Biochemist: An arginine on a helix of our target, the phosphoserine phosphatase RsbX from Marinococcus, meets one residue after another from the nanobody's CDR3.

The target sequence is: MTDSTSNTQVNTAVFQKTKPGNRVCGDSYLIVETEDFFLCSVTDGLGSGEGARQSAEIAMNIIRAHKHEAIPMLLERCNRALVSERGVVLAIIKVCYKEQELIYGSIGNITCYISADNEDIFRPIPTKGYLSGRKFQYRLEYVPFEKGISFVLHSDGMTVSSEDQRSLLYMQSAEEYKNKLAEKAENENDDVTLMVGSLG

The starting nanobody, our first baseline, is: QLQLVESGGGLVQAGGSMRLSCAASGTISYILVGWHRQAPGKQRELVARILGGWIDYDDSVKGRFTISRDNTKNTVYLQMNSLKVEDTAVYYCAAIKPVWIVTDDDPDYWGQGTQVTVSS

How do we compare swaps around this site?

Structural biologist: Structures and outcomes are computed, not measured: they come from predicted complexes and how their interfaces score. Your arginine is target R64, with each chain numbered sequentially rather than by an antibody scheme.

Biochemist: What does R49S, in the binder's CDR2, do?

Structural biologist: It scores far below the baseline. R49 only grazes target A65, yet with the small, neutral serine the model cannot place the nanobody reliably. So faint a contact doesn't explain so large a drop. R49 stays.

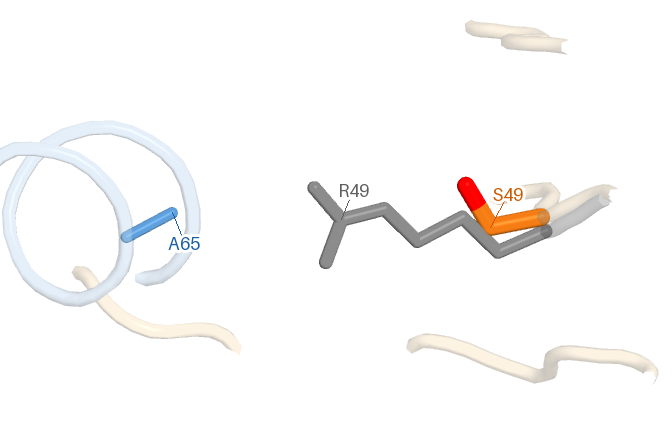
R49S laid onto the baseline's pose near target A65, with the old side chain gray, the new one orange and target residues blue. Each close-up shows one of several predicted models, with close polar atoms joined by dashes; the text follows the consensus of the predictions, so the two can differ.

Biochemist: And W100I, in CDR3?

Structural biologist: That design ranks lower. W100 rests against Y29 on a target strand, and its backbone hydrogen-bonds to that of target I31. Isoleucine gives no dependable pose. Its branching close to the backbone may suit this spot poorly, though that is an inference.

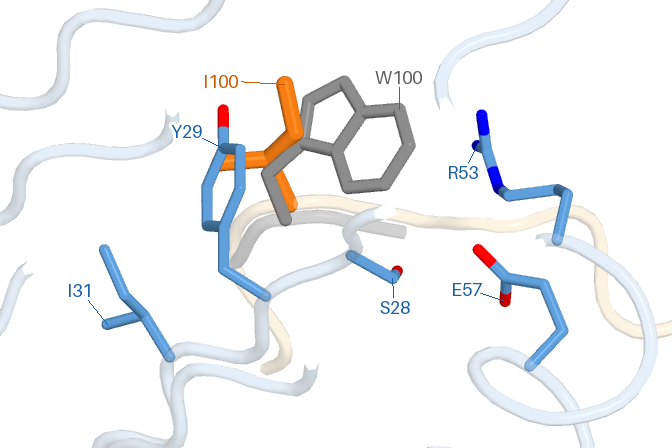
W100I with target S28, Y29, I31, R53 and E57.

Biochemist: What about I101M/D105N, both in CDR3?

Structural biologist: The pair is inferior by the score. Binder I101 lies against target I31, and binder D105 forms a salt bridge with target K67. Methionine is more flexible and asparagine lacks the charge, but the new pose is uncertain and neither swap can be blamed alone.

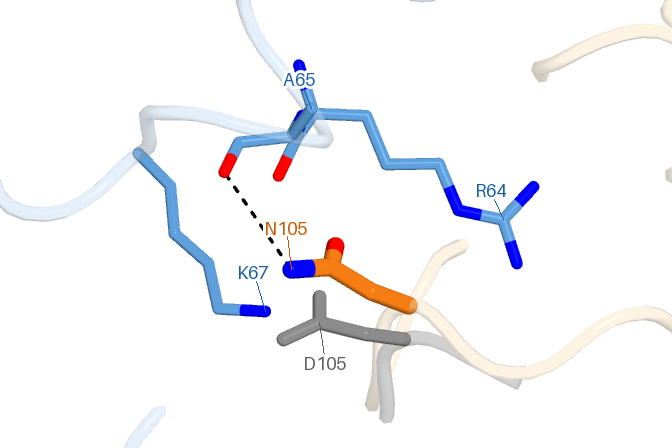
D105N with target R64, A65 and K67.

Biochemist: S29H/G52H puts histidines in CDR1 and CDR2. How does it fare?

Structural biologist: It is predicted to bind much more weakly. Binder S29 hydrogen-bonds to target E50, while binder G52 just brushes target Q54 and E85. No convincing pose emerges with the histidines. Rings may crowd these small positions, but their effects can't be separated here.

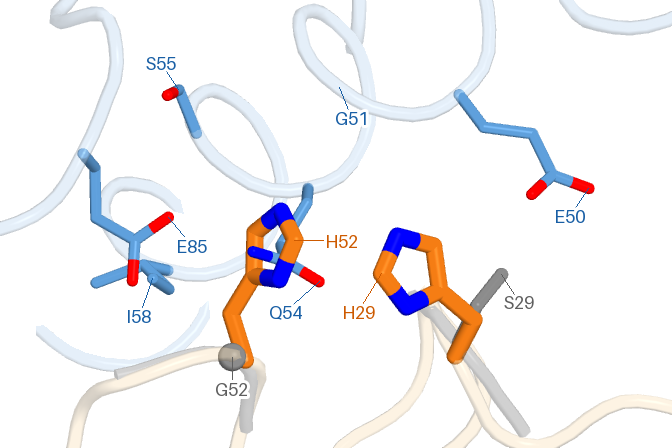
S29H/G52H laid onto the baseline's pose near target E50, Q54, I58 and E85.

Biochemist: How about D56E/K97G, in CDR2 and CDR3?

Structural biologist: It scores above the start and becomes the baseline. Binder position 56 has no stable target contact with either acid. K97 skims target R64, whereas G97 makes no lasting contact, and elsewhere binder W54 gains packing against target N61. Removing a positive charge near R64, or letting the loop bend differently, might help, but neither swap is isolated.

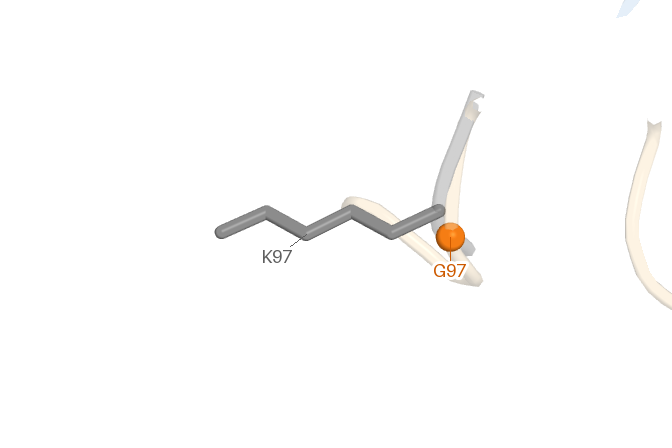
K97G, with no target residue close enough to be drawn.

Biochemist: What happens with V102L, in CDR3?

Structural biologist: It is much less likely to bind, by the model. V102 nestles against target L30 and R64 and shares a backbone hydrogen bond with target I31. Leucine leaves the pose unresolved. It is also hydrophobic, but longer and differently branched, so shape probably matters here.

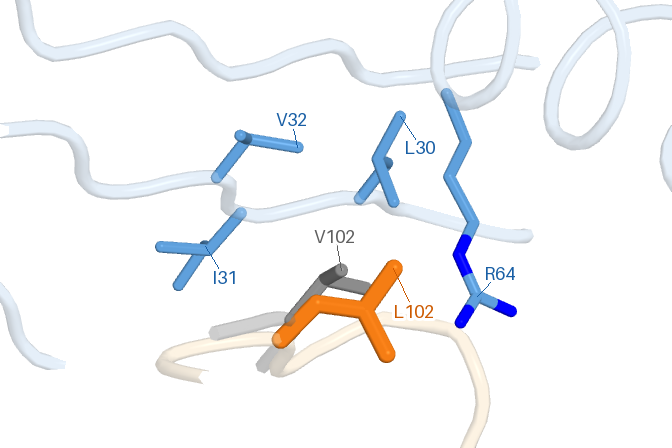
V102L with target L30, I31, V32 and R64.

Biochemist: And V102Y/D105Y, in the same loop?

Structural biologist: That ranks far lower than the baseline, without a reliable pose. One tyrosine replaces the compact valine, and the other removes the charge that pairs with target K67. Crowding at 102 would agree with the leucine result, though either swap could be responsible.

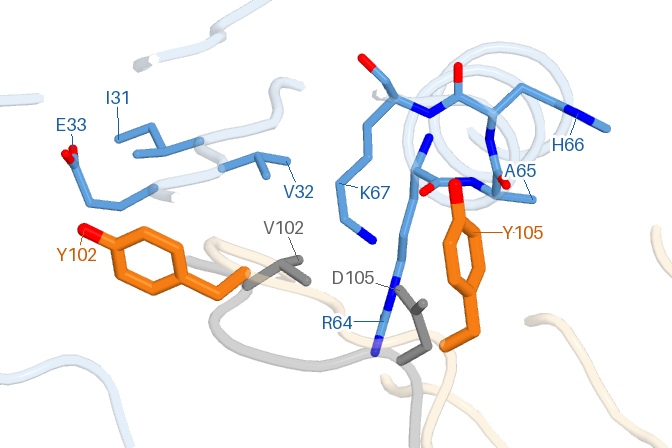
V102Y/D105Y laid onto the baseline's pose near target I31, V32, R64 and K67.

Biochemist: Back in CDR2, what does L51F do?

Structural biologist: It scores far below the baseline. L51 sits against E57 and I58 on a target helix. With phenylalanine the model finds no trustworthy arrangement, perhaps because a broad, rigid ring cannot fit where leucine does.

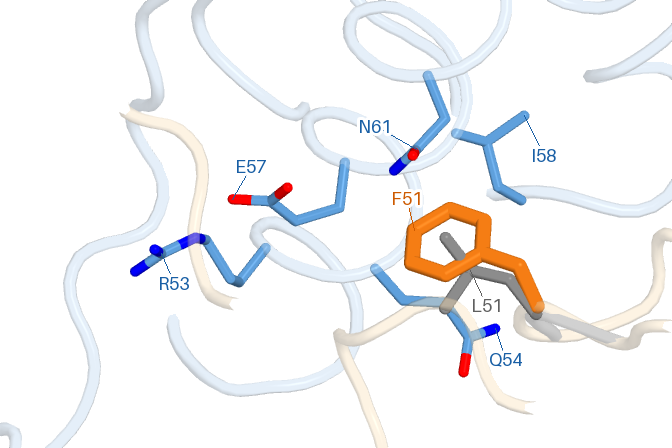
L51F laid onto the baseline's pose near target Q54, E57, I58 and N61.

Biochemist: What about valine there with a CDR3 swap, L51V/T103A?

Structural biologist: It too is far inferior by the score, and its placement is uncertain. Binder T103 has no consistent target contact, so I suspect valine is too short to reach target E57 and I58. With the phenylalanine result, that suggests a preference for leucine's shape, although T103A could affect its own loop.

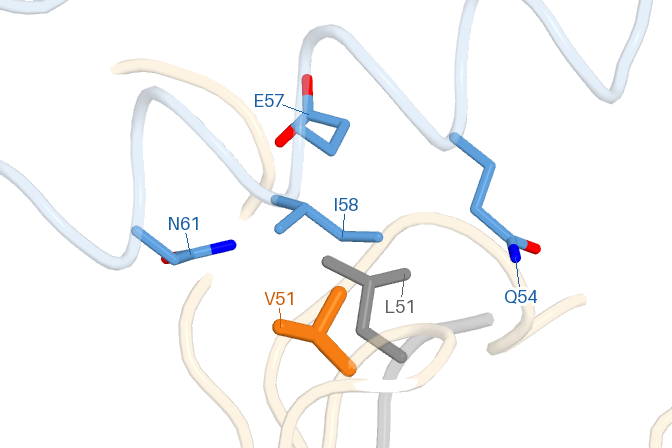
L51V with target Q54, E57, I58 and N61.

Biochemist: How does I101Y, in CDR3, compare?

Structural biologist: It is predicted to bind more tightly and joins D56E/K97G in the baseline. Tyrosine keeps isoleucine's packing against target I31 and also reaches target E33, while binder V99 picks up contact with target R64. A long ring with a polar tip plausibly suits a surface where a hydrophobic residue adjoins an acid.

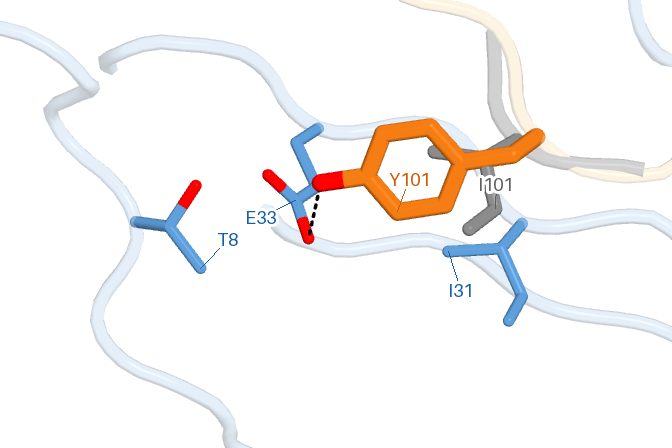
I101Y with target T8, I31 and E33.

Biochemist: What does Y30E do in CDR1?

Structural biologist: The design ranks far lower. In the baseline, Y30 spreads across target V24, E50, R53, Q54 and E57. Glutamate yields no credible pose. It could in principle pair with R53, but it gives up the ring's surface and may be repelled by E50 and E57.

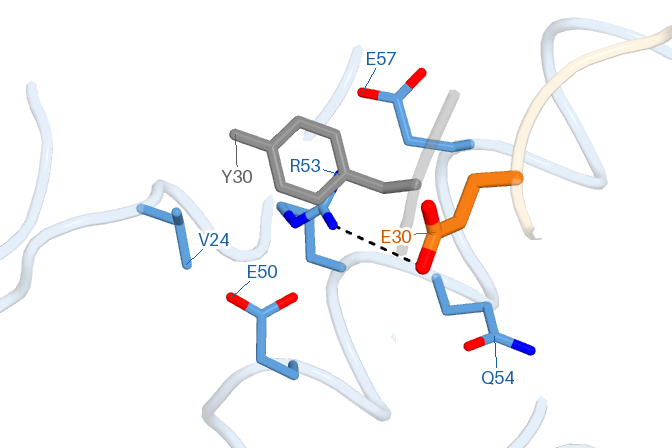
Y30E with target V24, E50, R53, Q54 and E57.

Biochemist: And the shorter acid, Y30D?

Structural biologist: It also scores far below the baseline, again with no settled pose. Aspartate brings the same charge and even less surface to the patch that tyrosine covers. These designs can't distinguish lost packing from repulsion, but Y30 stays.

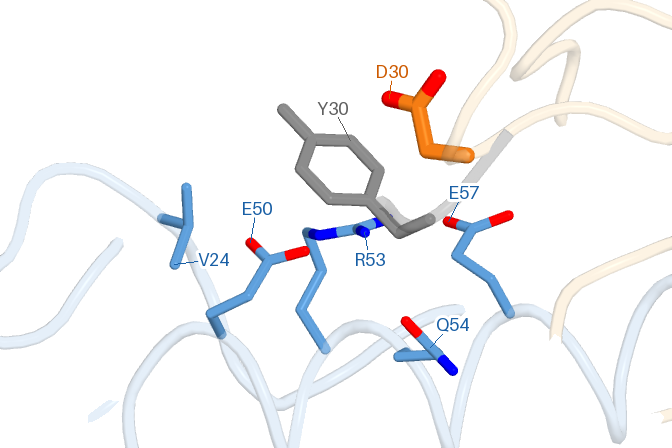
Y30D with target V24, E50, R53, Q54 and E57.

Biochemist: What about G52A on its own, in CDR2?

Structural biologist: By the model, it is far less likely to bind. G52 lightly touches target Q54, I58 and E85, and adding just a methyl group leaves the nanobody without a clear placement. Space may be tight, or the loop may need backbone angles that favor glycine.

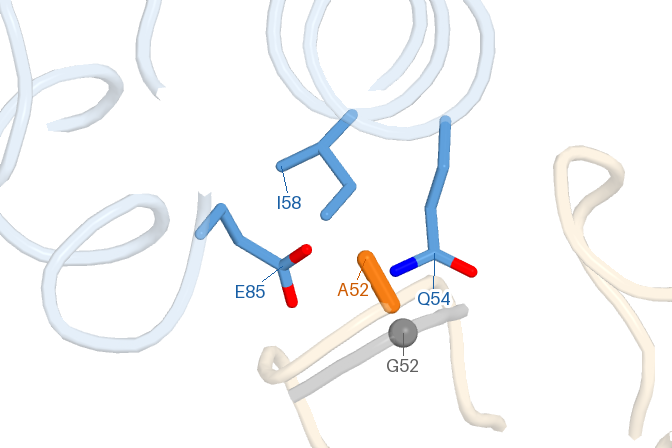
G52A laid onto the baseline's pose near target Q54, I58 and E85.

Biochemist: How does W100G fare in CDR3?

Structural biologist: It scores far above the baseline and is carried forward. Tryptophan's packing against target Y29 goes, but glycine keeps the backbone hydrogen bond to target I31 and adds one to the backbone of Y29. Binder V99 trades packing against target R64 for L30, and binder V102 gains target V32. I infer that glycine lets the loop pair more closely with the strand. That fits W100I too, since isoleucine loses the ring without giving the backbone that freedom.

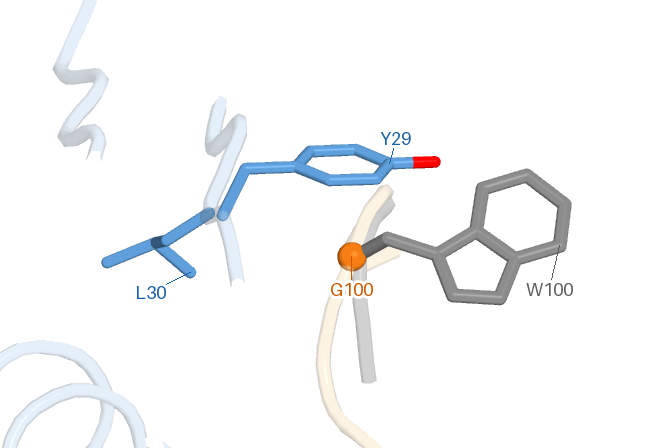
W100G with target Y29 and L30.

Biochemist: What does S29K do in CDR1?

Structural biologist: It is predicted to bind far more weakly than the new baseline. Serine's hydrogen bond to target E50 gives way to packing and a salt bridge with the same residue, while binder V99 loses its packing against target N61. The contacts don't readily explain the size of the drop, and an attractive charge pair evidently needn't improve the whole interface.

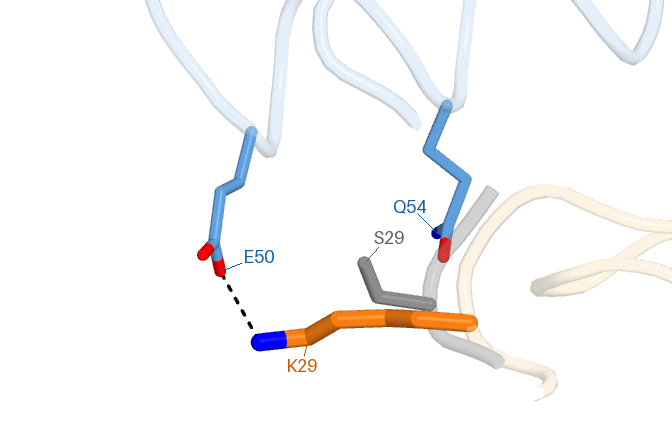
S29K with target E50 and Q54.

Biochemist: And G52A, now that the baseline carries W100G?

Structural biologist: It ranks lower, though the drop is smaller than before. Where glycine grazes target Q54 and E85, alanine presses against Q54. Binder S29 gains packing with target E50 and a backbone hydrogen bond to Q54. However, binder Y30 loses its packing with E50, and binder D105 loses a salt bridge to target R64. The methyl seems to shift the fit at a cost elsewhere, so G52 stays.

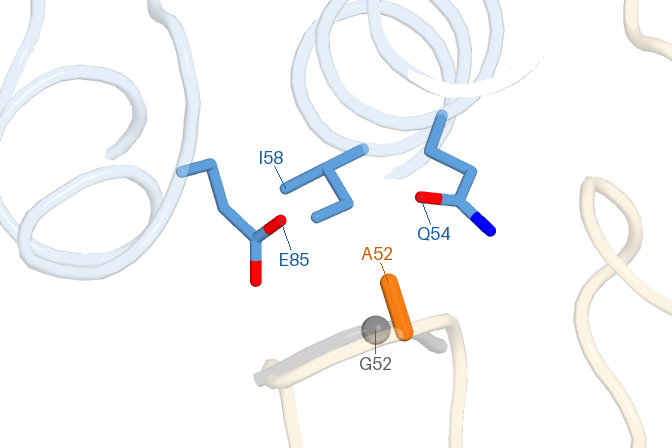
G52A with target Q54, I58 and E85.

Biochemist: Which design ranks highest overall?

Structural biologist: The one carrying D56E/K97G/W100G/I101Y. It scores far above the start, and its interface is predicted with confidence.

Its sequence is: QLQLVESGGGLVQAGGSMRLSCAASGTISYILVGWHRQAPGKQRELVARILGGWIEYDDSVKGRFTISRDNTKNTVYLQMNSLKVEDTAVYYCAAIGPVGYVTDDDPDYWGQGTQVTVSS

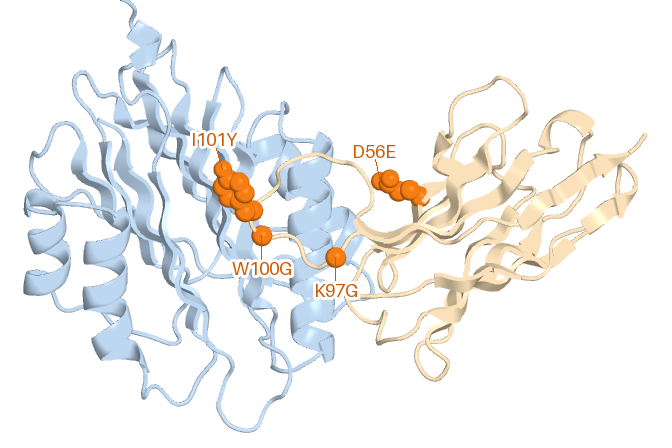
The whole final complex, with the target pale blue, the binder pale orange and the side chains that differ from the start as orange spheres.

Biochemist: So what does this target want from a binder?

Structural biologist: The predictions favor a CDR3 that pairs backbone to backbone with target Y29 and I31. That goes with glycine at binder position 100, tyrosine at 101 against I31, and a compact valine at 102 against target L30, V32 and R64. Nearby, binder V99 lies against target L30, M60 and N61, binder I96 meets R64, and an acid at 105 bridges to target R64 and K67.

Along the target helix, they favor the binder's aromatic Y30 over E50, R53 and Q54, and its L51 against E57 and I58. Small residues do best nearby, with serine at 29 and glycine at 52. Binder W54 covers target I58, N61, I62 and A81, while binder L32, G53 and framework R69 engage target N61, E85 and Q54 respectively, though no swap tests these positions.

The predictions argue against acids at binder position 30, larger side chains at 29, 51, 52 or 102, isoleucine at 100, and serine in place of R49. On the whole, they favor close backbone pairing and side chains that match the available space.